# Antibody variants against a bacterial UBP-type domain-containing protein

The target was a bacterial UBP-type domain-containing protein: MLNERCIHIKALATMKHPKRRECEECVQIGAEWVHLRTCQECGGTRCCDSSPRKHASKHARATKHPVIASAGPGERWLYCYPDDAFAEY

The starting antibody Fv, numbered sequentially along each chain (H: heavy, L: light, target residues unprefixed), was: VH: QVQLVQSGAEVKKPGASVKVSCKASGYTSTSYLINWVRQAPGQGLEWMGWISLDRGNTNYAQKVQGRVTMTADTSTSTAYMDLRSLRSDDTAVYYCARTNERYIPGAMDVWGQGTTVTVSS VL: DIVMTQTPLSLSVTPGQPASISCKSSQSLVSSEPITRLYWYLQKPGQPPQLLIYKVSKRASGVPDRFSGSGSGTDFTLKISRVEAEDVGIYYCMQNVDGSATFGQGTKVEIK

Computed backbone of the complex, before any changes:
Amino acid sequence: MLNERCIHIKALATMKHPKRRECEECVQIGAEWVHLRTCQECGGTRCCDSSPRKHASKHARATKHPVIASAGPGERWLYCYPDDAFAEY
Amino acid sequence: QVQLVQSGAEVKKPGASVKVSCKASGYTSTSYLINWVRQAPGQGLEWMGWISLDRGNTNYAQKVQGRVTMTADTSTSTAYMDLRSLRSDDTAVYYCARTNERYIPGAMDVWGQGTTVTVSS
Amino acid sequence: DIVMTQTPLSLSVTPGQPASISCKSSQSLVSSEPITRLYWYLQKPGQPPQLLIYKVSKRASGVPDRFSGSGSGTDFTLKISRVEAEDVGIYYCMQNVDGSATFGQGTKVEIK
């Protein structure tokens, strides 16, 4: 069941979507990625934790930006790092 | 709800190949990883690798690198593990298991029923 | 490869008594999310493995609260506060901090 009590997820008015289907940090260094996540604070798209570089979670830790959305095809879900909370939209 | 259903048991001779299938149902997307984990008789679990259903990226365990190919058919939500140049020590039960990237990142939360592969001369 | 070492490899436990299983990794299991990628699985006789514990200490859905996980860095413990007959099986720790998984050798838990 979805966790709808996370205030970070509830505060989102609109969803940020990837401009390009790529990890913005991986392309700069020629690294590969597996899946993509889009930060709902800054809009950047970065690779998931199954990827060698794990840019999305590193970015979230460094910036404290709390919420990502999956950038996978047909995926409509959010994850909040501090609250360990998941929601679909 | 996600279920993983695997193909049936196989008996092979040394030097042959085997291809095991793992069909996923209840998925709404292709962003999961499918792991392959094997267990020889009386032994522990040995991870063989995973494939992304989304991108088709693979990551193979070093022990089976060069002998294994993992593929996926997104239209049928089916992952495949092809193990070549079989040896008697490849006799095992082969499991597929998904890595959950939504609720419990990194966990293998759903497992197939297992496929017994017997390699004997 | 990160080596996962379980002790003991076998436990015989009187029903209702506690059990404790150690899992030690050759390297730190902390990922960039500062989460620790340590998981516990139970394989009951004749069944596929099932997830018990994720991220060191979080119980998977439907797992009774008599199961608890703890630890940090390289040293981890699974505890069963009161072993029941349904807890019989082989327990495995697993890590996947850098994308490749490795399992411990397994700890067989039996009654008596």

All structures and changes in binding here were predicted by a computational model, not measured.

## L:E33→S

We begin in CDR-L1, where L:E33 lay against another acid, the target's D49. With serine there, predicted affinity rose, and this variant became the running best. The serine only grazed D49 and S57, so the gain probably came from relieving charge repulsion.

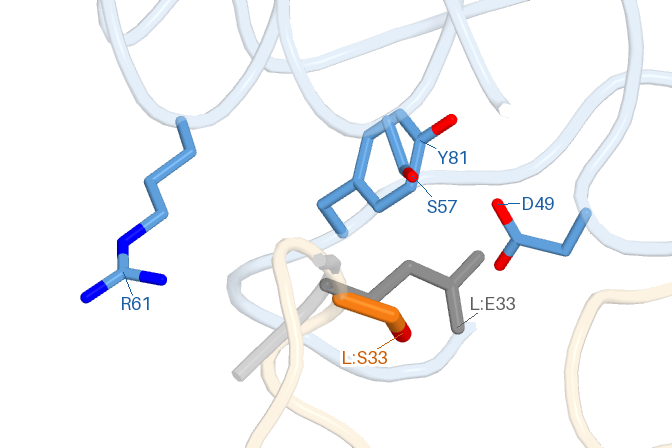
L:E33→S, with the old side chain gray, the new one orange, and target D49, S57, R61 and Y81 blue. Dashes in these pictures mark polar contacts in a single prediction; a bond that most other predictions lack is treated as absent in the text.

## H:S52→Q and H:E101→S

H:S52 brushed V34 and H35, while H:E101, in CDR-H3, hydrogen-bonded to S50. This variant came out far behind in the prediction. The model could not place it reliably, leaving no contacts to explain the drop.

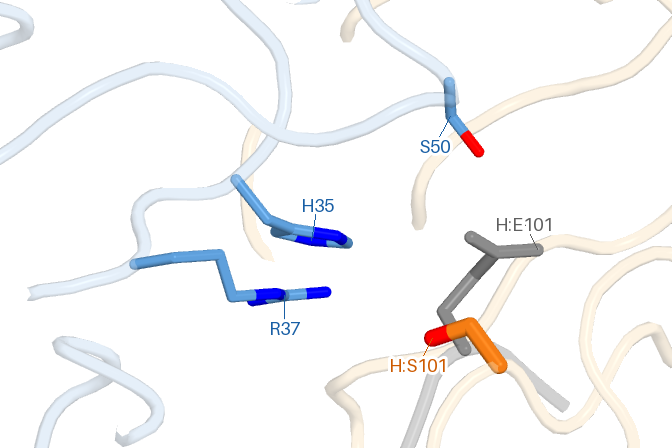
H:E101→S laid onto the earlier pose, near target H35, R37 and S50.

## H:I104→V

H:I104 rested against the target's Y79. Shortening it to valine left predicted affinity about level, and isoleucine stayed. Valine made no lasting contact, but hydrogen bonds from H:S29 to E75 and H:Y103 to E88 appeared and may have compensated.

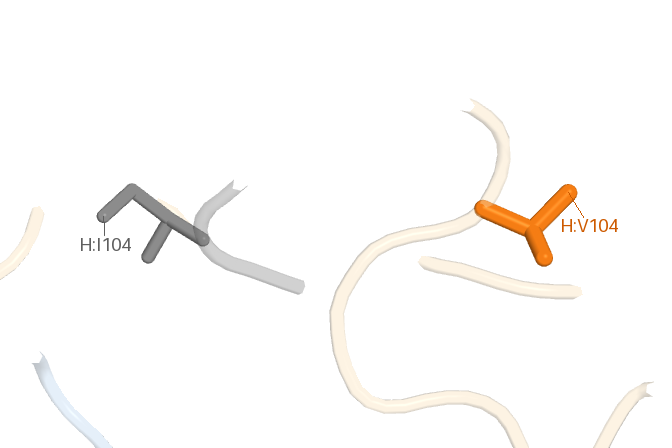
H:I104→V, with the old binder laid onto the new pose and no target residue close enough to draw.

## H:R102→G and L:K58→H

H:R102 lay against W77 and formed a salt bridge with E88, while L:K58 scarcely reached D84. Predicted affinity fell. Glycine only skimmed W77 and F86, and histidine stayed marginal at D84. Losing arginine's packing and charge pairing seemed the likelier cause, though neither replacement was tested alone.

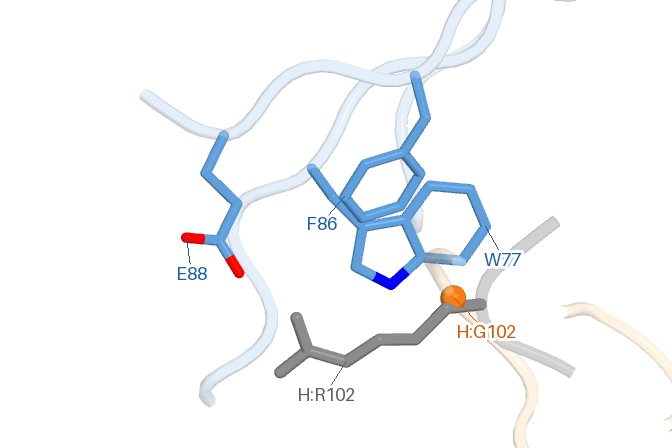
H:R102→G beside target W77, F86 and E88.

## L:S32→E and L:P34→G

Back in CDR-L1, L:S32 hydrogen-bonded to S57 and touched K58, and L:P34 leaned on Y81, all helical target residues. The pair came out ahead in the prediction and joined the running best.

The glutamate lay along K54 and K58 and formed a salt bridge with R61. Glycine had no stable contact, but L:S33 took over at Y81. An acid plausibly suited this basic patch, and glycine may have let the loop adjust.

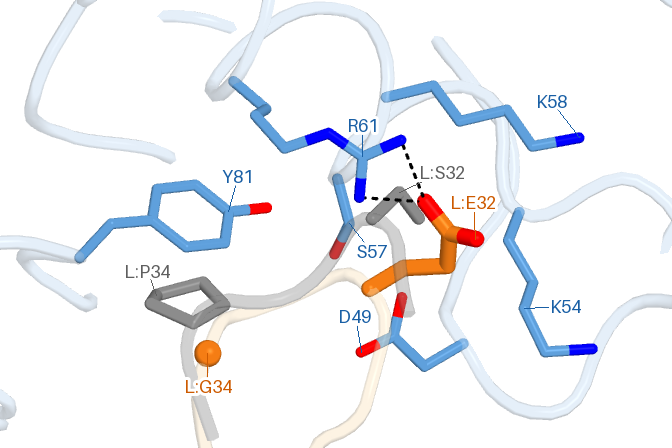
L:S32→E and L:P34→G among target D49, K54, S57, K58, R61 and Y81.

## H:L33→H and H:E101→K

H:L33 lightly touched V34, H35 and S50. H:E101 now hydrogen-bonded to H35 and S50 and paired with the target's R37. By the model, this variant was far less likely to bind. No dependable pose emerged. Lysine may have repelled R37, although the histidine could also have contributed.

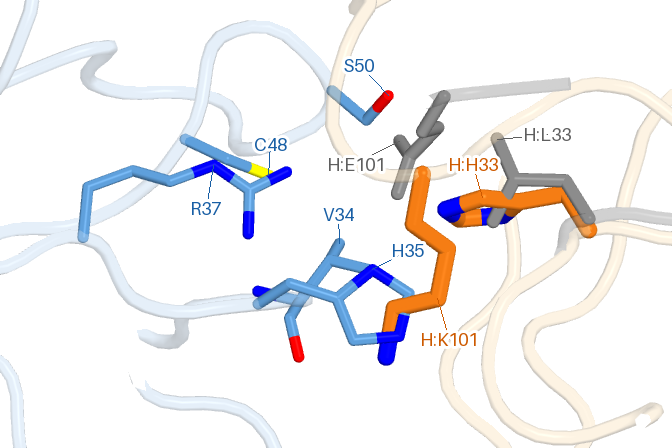
H:L33→H and H:E101→K laid onto the earlier pose, near target V34, H35, R37, C48 and S50.

## H:N57→V

In CDR-H2, H:N57 hydrogen-bonded to the backbone of W33 and sat against V34. The prediction hardly moved, and the running best stood. Valine kept the V34 contact without the hydrogen bond, suggesting that this bond was dispensable.

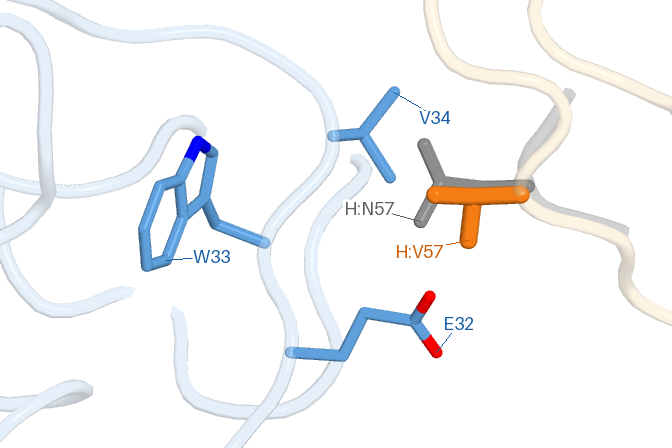
H:N57→V beside target E32, W33 and V34.

## H:S31→N

H:S31, in CDR-H1, made a hydrogen bond to E75. With asparagine, predicted affinity held about steady, so serine remained. Asparagine preserved the bond and added packing against E75, while L:E32 lost its bridge to R61. Either small polar residue seemed to serve.

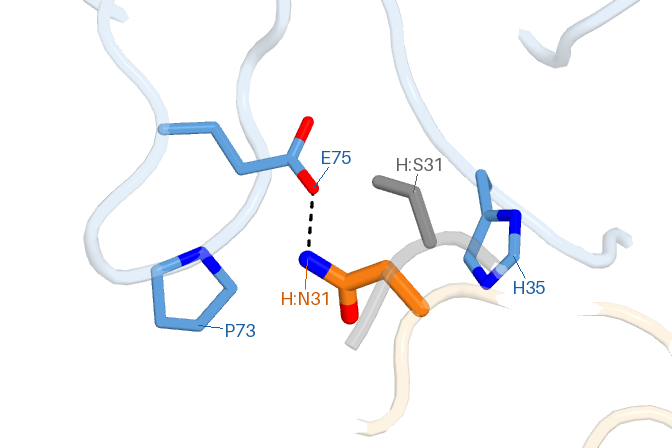
H:S31→N near target H35, P73 and E75.

## H:R102→Y and L:E32→D

Both old residues made salt bridges: H:R102 to E88 beside W77, and L:E32 to R61 beside K54 and K58. Predicted affinity fell sharply.

Tyrosine lay against W77, F86 and E88, while H:Y103 lost its packing with F86. The shorter aspartate held R61 only through a backbone hydrogen bond. Losing both bridges was a plausible cause, but the two effects could not be separated.

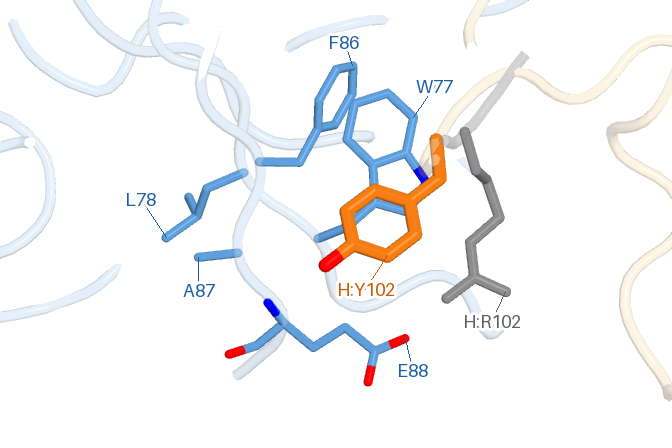
H:R102→Y among target W77, L78, F86, A87 and E88.

## H:R55→W and H:Y103→H

H:R55 lay along W33 and V34, hydrogen-bonding to the backbone of each. H:Y103 touched F86 and hydrogen-bonded to E88. The prediction put this variant far behind, with no trustworthy pose. Tryptophan may have fitted the target loop poorly, or histidine may have fallen short of tyrosine's reach.

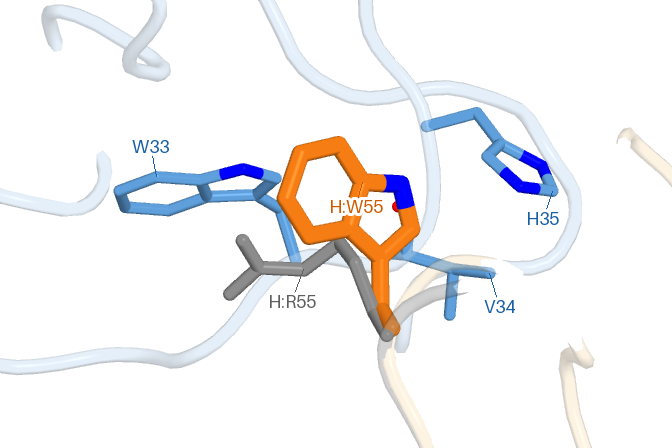
H:R55→W laid onto the earlier pose, beside target W33, V34 and H35.

## H:N57→F and L:R37→L

H:N57 contacted W33 and V34, and L:R37 formed a salt bridge with D49. By the model, the variant was about as likely to bind as the running best, and it was not kept.

Phenylalanine spread over W33, V34 and P52 as H:R55 lost its packing there, and leucine found no steady partner. The new packing may have offset the lost bridge, or neither mattered much.

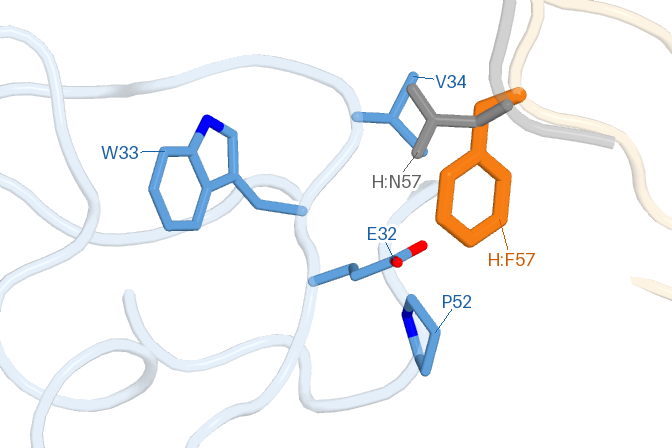
H:N57→F near target E32, W33, V34 and P52.

## H:R55→V and H:E101→Q

H:R55 held the loop at W33 and V34, while H:E101 engaged H35, R37 and S50. Predicted affinity fell steeply, and the pose was too uncertain to read. Valine lacks arginine's hydrogen-bonding side chain and glutamine lacks glutamate's charge, so either could have been responsible.

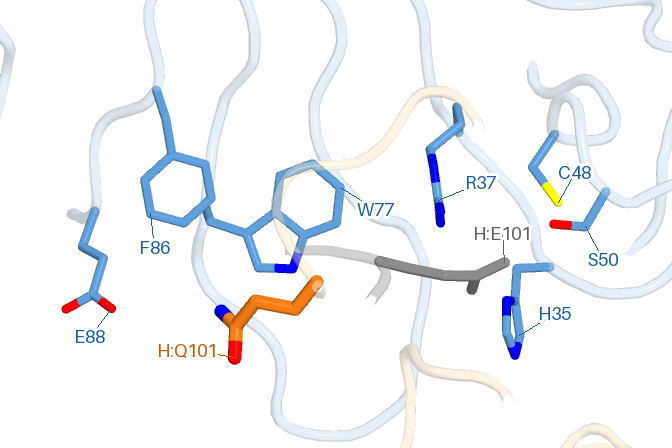
H:E101→Q with target H35, R37, C48, S50, W77, F86 and E88.

## H:S29→R and H:W50→L

H:S29 hydrogen-bonded to E75, and H:W50 covered V34 and S50. This pair came out behind in the prediction. Arginine merely grazed G74, leucine retained only V34, and H:R55 lost its backbone bonds to W33 and V34. Despite new contacts elsewhere, a looser hold on that loop or on E75 may have explained the decline.

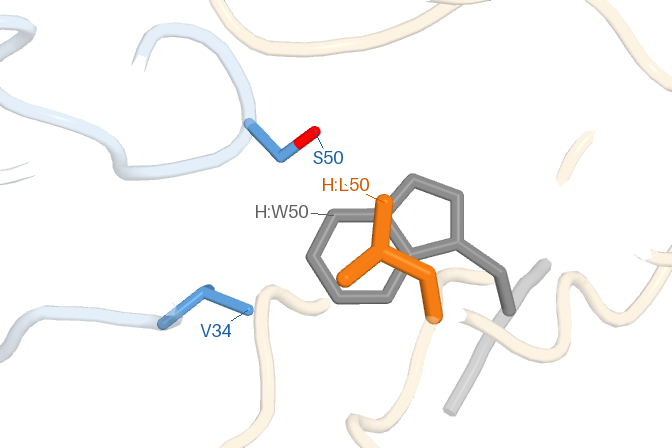
H:W50→L beside target V34 and S50.

## H:R102→E

This replacement reversed the charge of H:R102, which touched W77 and paired with E88. Predicted affinity was essentially unchanged, and arginine was retained.

The pose shifted, with glutamate bridging to the target's R37 and nestling against I68, W77 and Y79. Finding a new charge partner apparently made up for losing the old one.

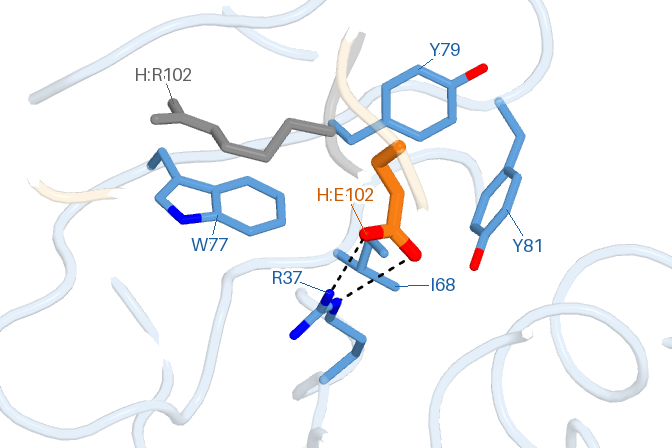
H:R102→E, with the old binder laid onto the new pose, near target R37, I68, W77, Y79 and Y81.

## H:Y32→T and H:R102→H

H:Y32 only just reached H35, while H:R102 had its usual partners, W77 and E88. The model judged this variant less likely to bind. Threonine remained peripheral, and histidine kept W77 but made no salt bridge. That missing charge pair was a possible reason, though losing the tyrosine might also have mattered.

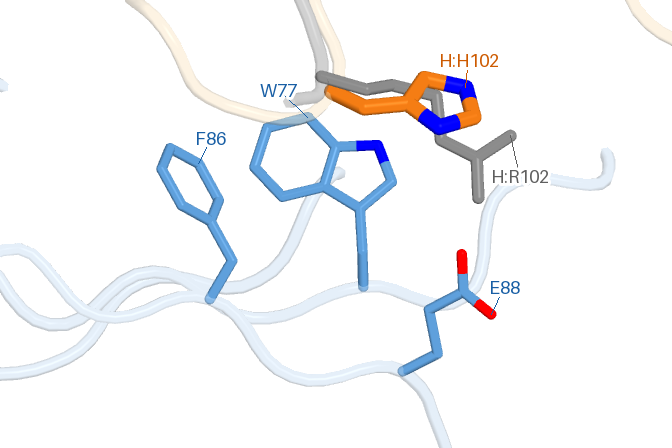
H:R102→H beside target W77, F86 and E88.

## H:S52→G and H:P105→R

H:S52 sat at the edge of V34 and H35, and H:P105 had no consistent target contact. Predicted affinity rose, and both replacements entered the running best.

Glycine made no lasting contact and arginine only brushed F86, so direct contacts did not explain the gain. H:Y103 gained packing against W77, while H:D54 lost its bond to H35 and H:R55 let go of V34. Adding glycine and removing proline may have let the loops settle differently.

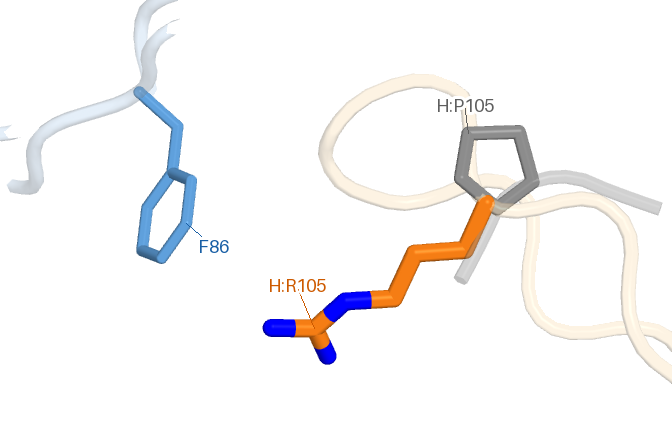
H:P105→R near target F86.

## What this target wanted from a binder

The overall best carried L:S32→E, L:E33→S, L:P34→G, H:S52→G and H:P105→R. It came out far ahead of the start in the prediction, with a confidently modelled interface.

Its sequence was: VH: QVQLVQSGAEVKKPGASVKVSCKASGYTSTSYLINWVRQAPGQGLEWMGWIGLDRGNTNYAQKVQGRVTMTADTSTSTAYMDLRSLRSDDTAVYYCARTNERYIRGAMDVWGQGTTVTVSS VL: DIVMTQTPLSLSVTPGQPASISCKSSQSLVSESGITRLYWYLQKPGQPPQLLIYKVSKRASGVPDRFSGSGSGTDFTLKISRVEAEDVGIYYCMQNVDGSATFGQGTKVEIK

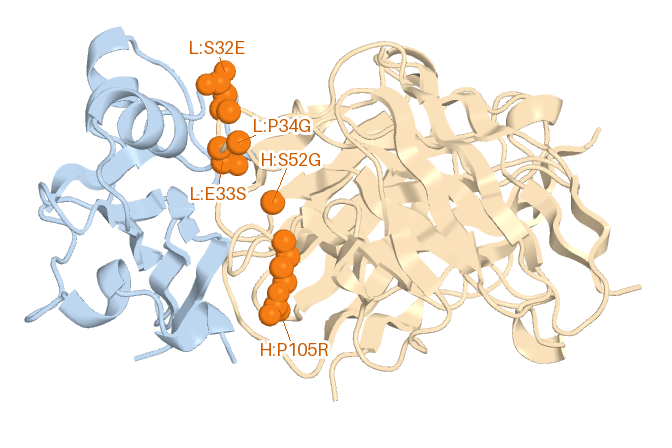
The final complex, with the target pale blue, the binder pale orange and side chains that differ from the start as orange spheres.

In CDR-L1, the predictions favored carefully placed charge: glutamate at L:32 by the target's basic patch, together with glycine at L:34, but a small neutral residue at L:33 beside D49. In the final design, L:K55 and L:K58 also paired with D84.

In CDR-H3, they favored keeping glutamate at H:101 near H35, R37 and S50, and tyrosine at H:103 against W77, F86 and E88, though both were changed only alongside other residues. H:102 fared best with a side chain that could both pack against W77 and find an opposite charge. Glycine at H:52 and arginine at H:105 were favored as a pair.

Elsewhere, the predictions favored retaining H:W50 and H:R55 at the W33–V34 loop and a small hydrogen-bond donor at H:31 facing E75. H:57 tolerated hydrophobic residues, and H:104 accepted valine. They argued against an acid crowding D49, against removing the acid at H:101, and against leaving H:102 without a charge partner.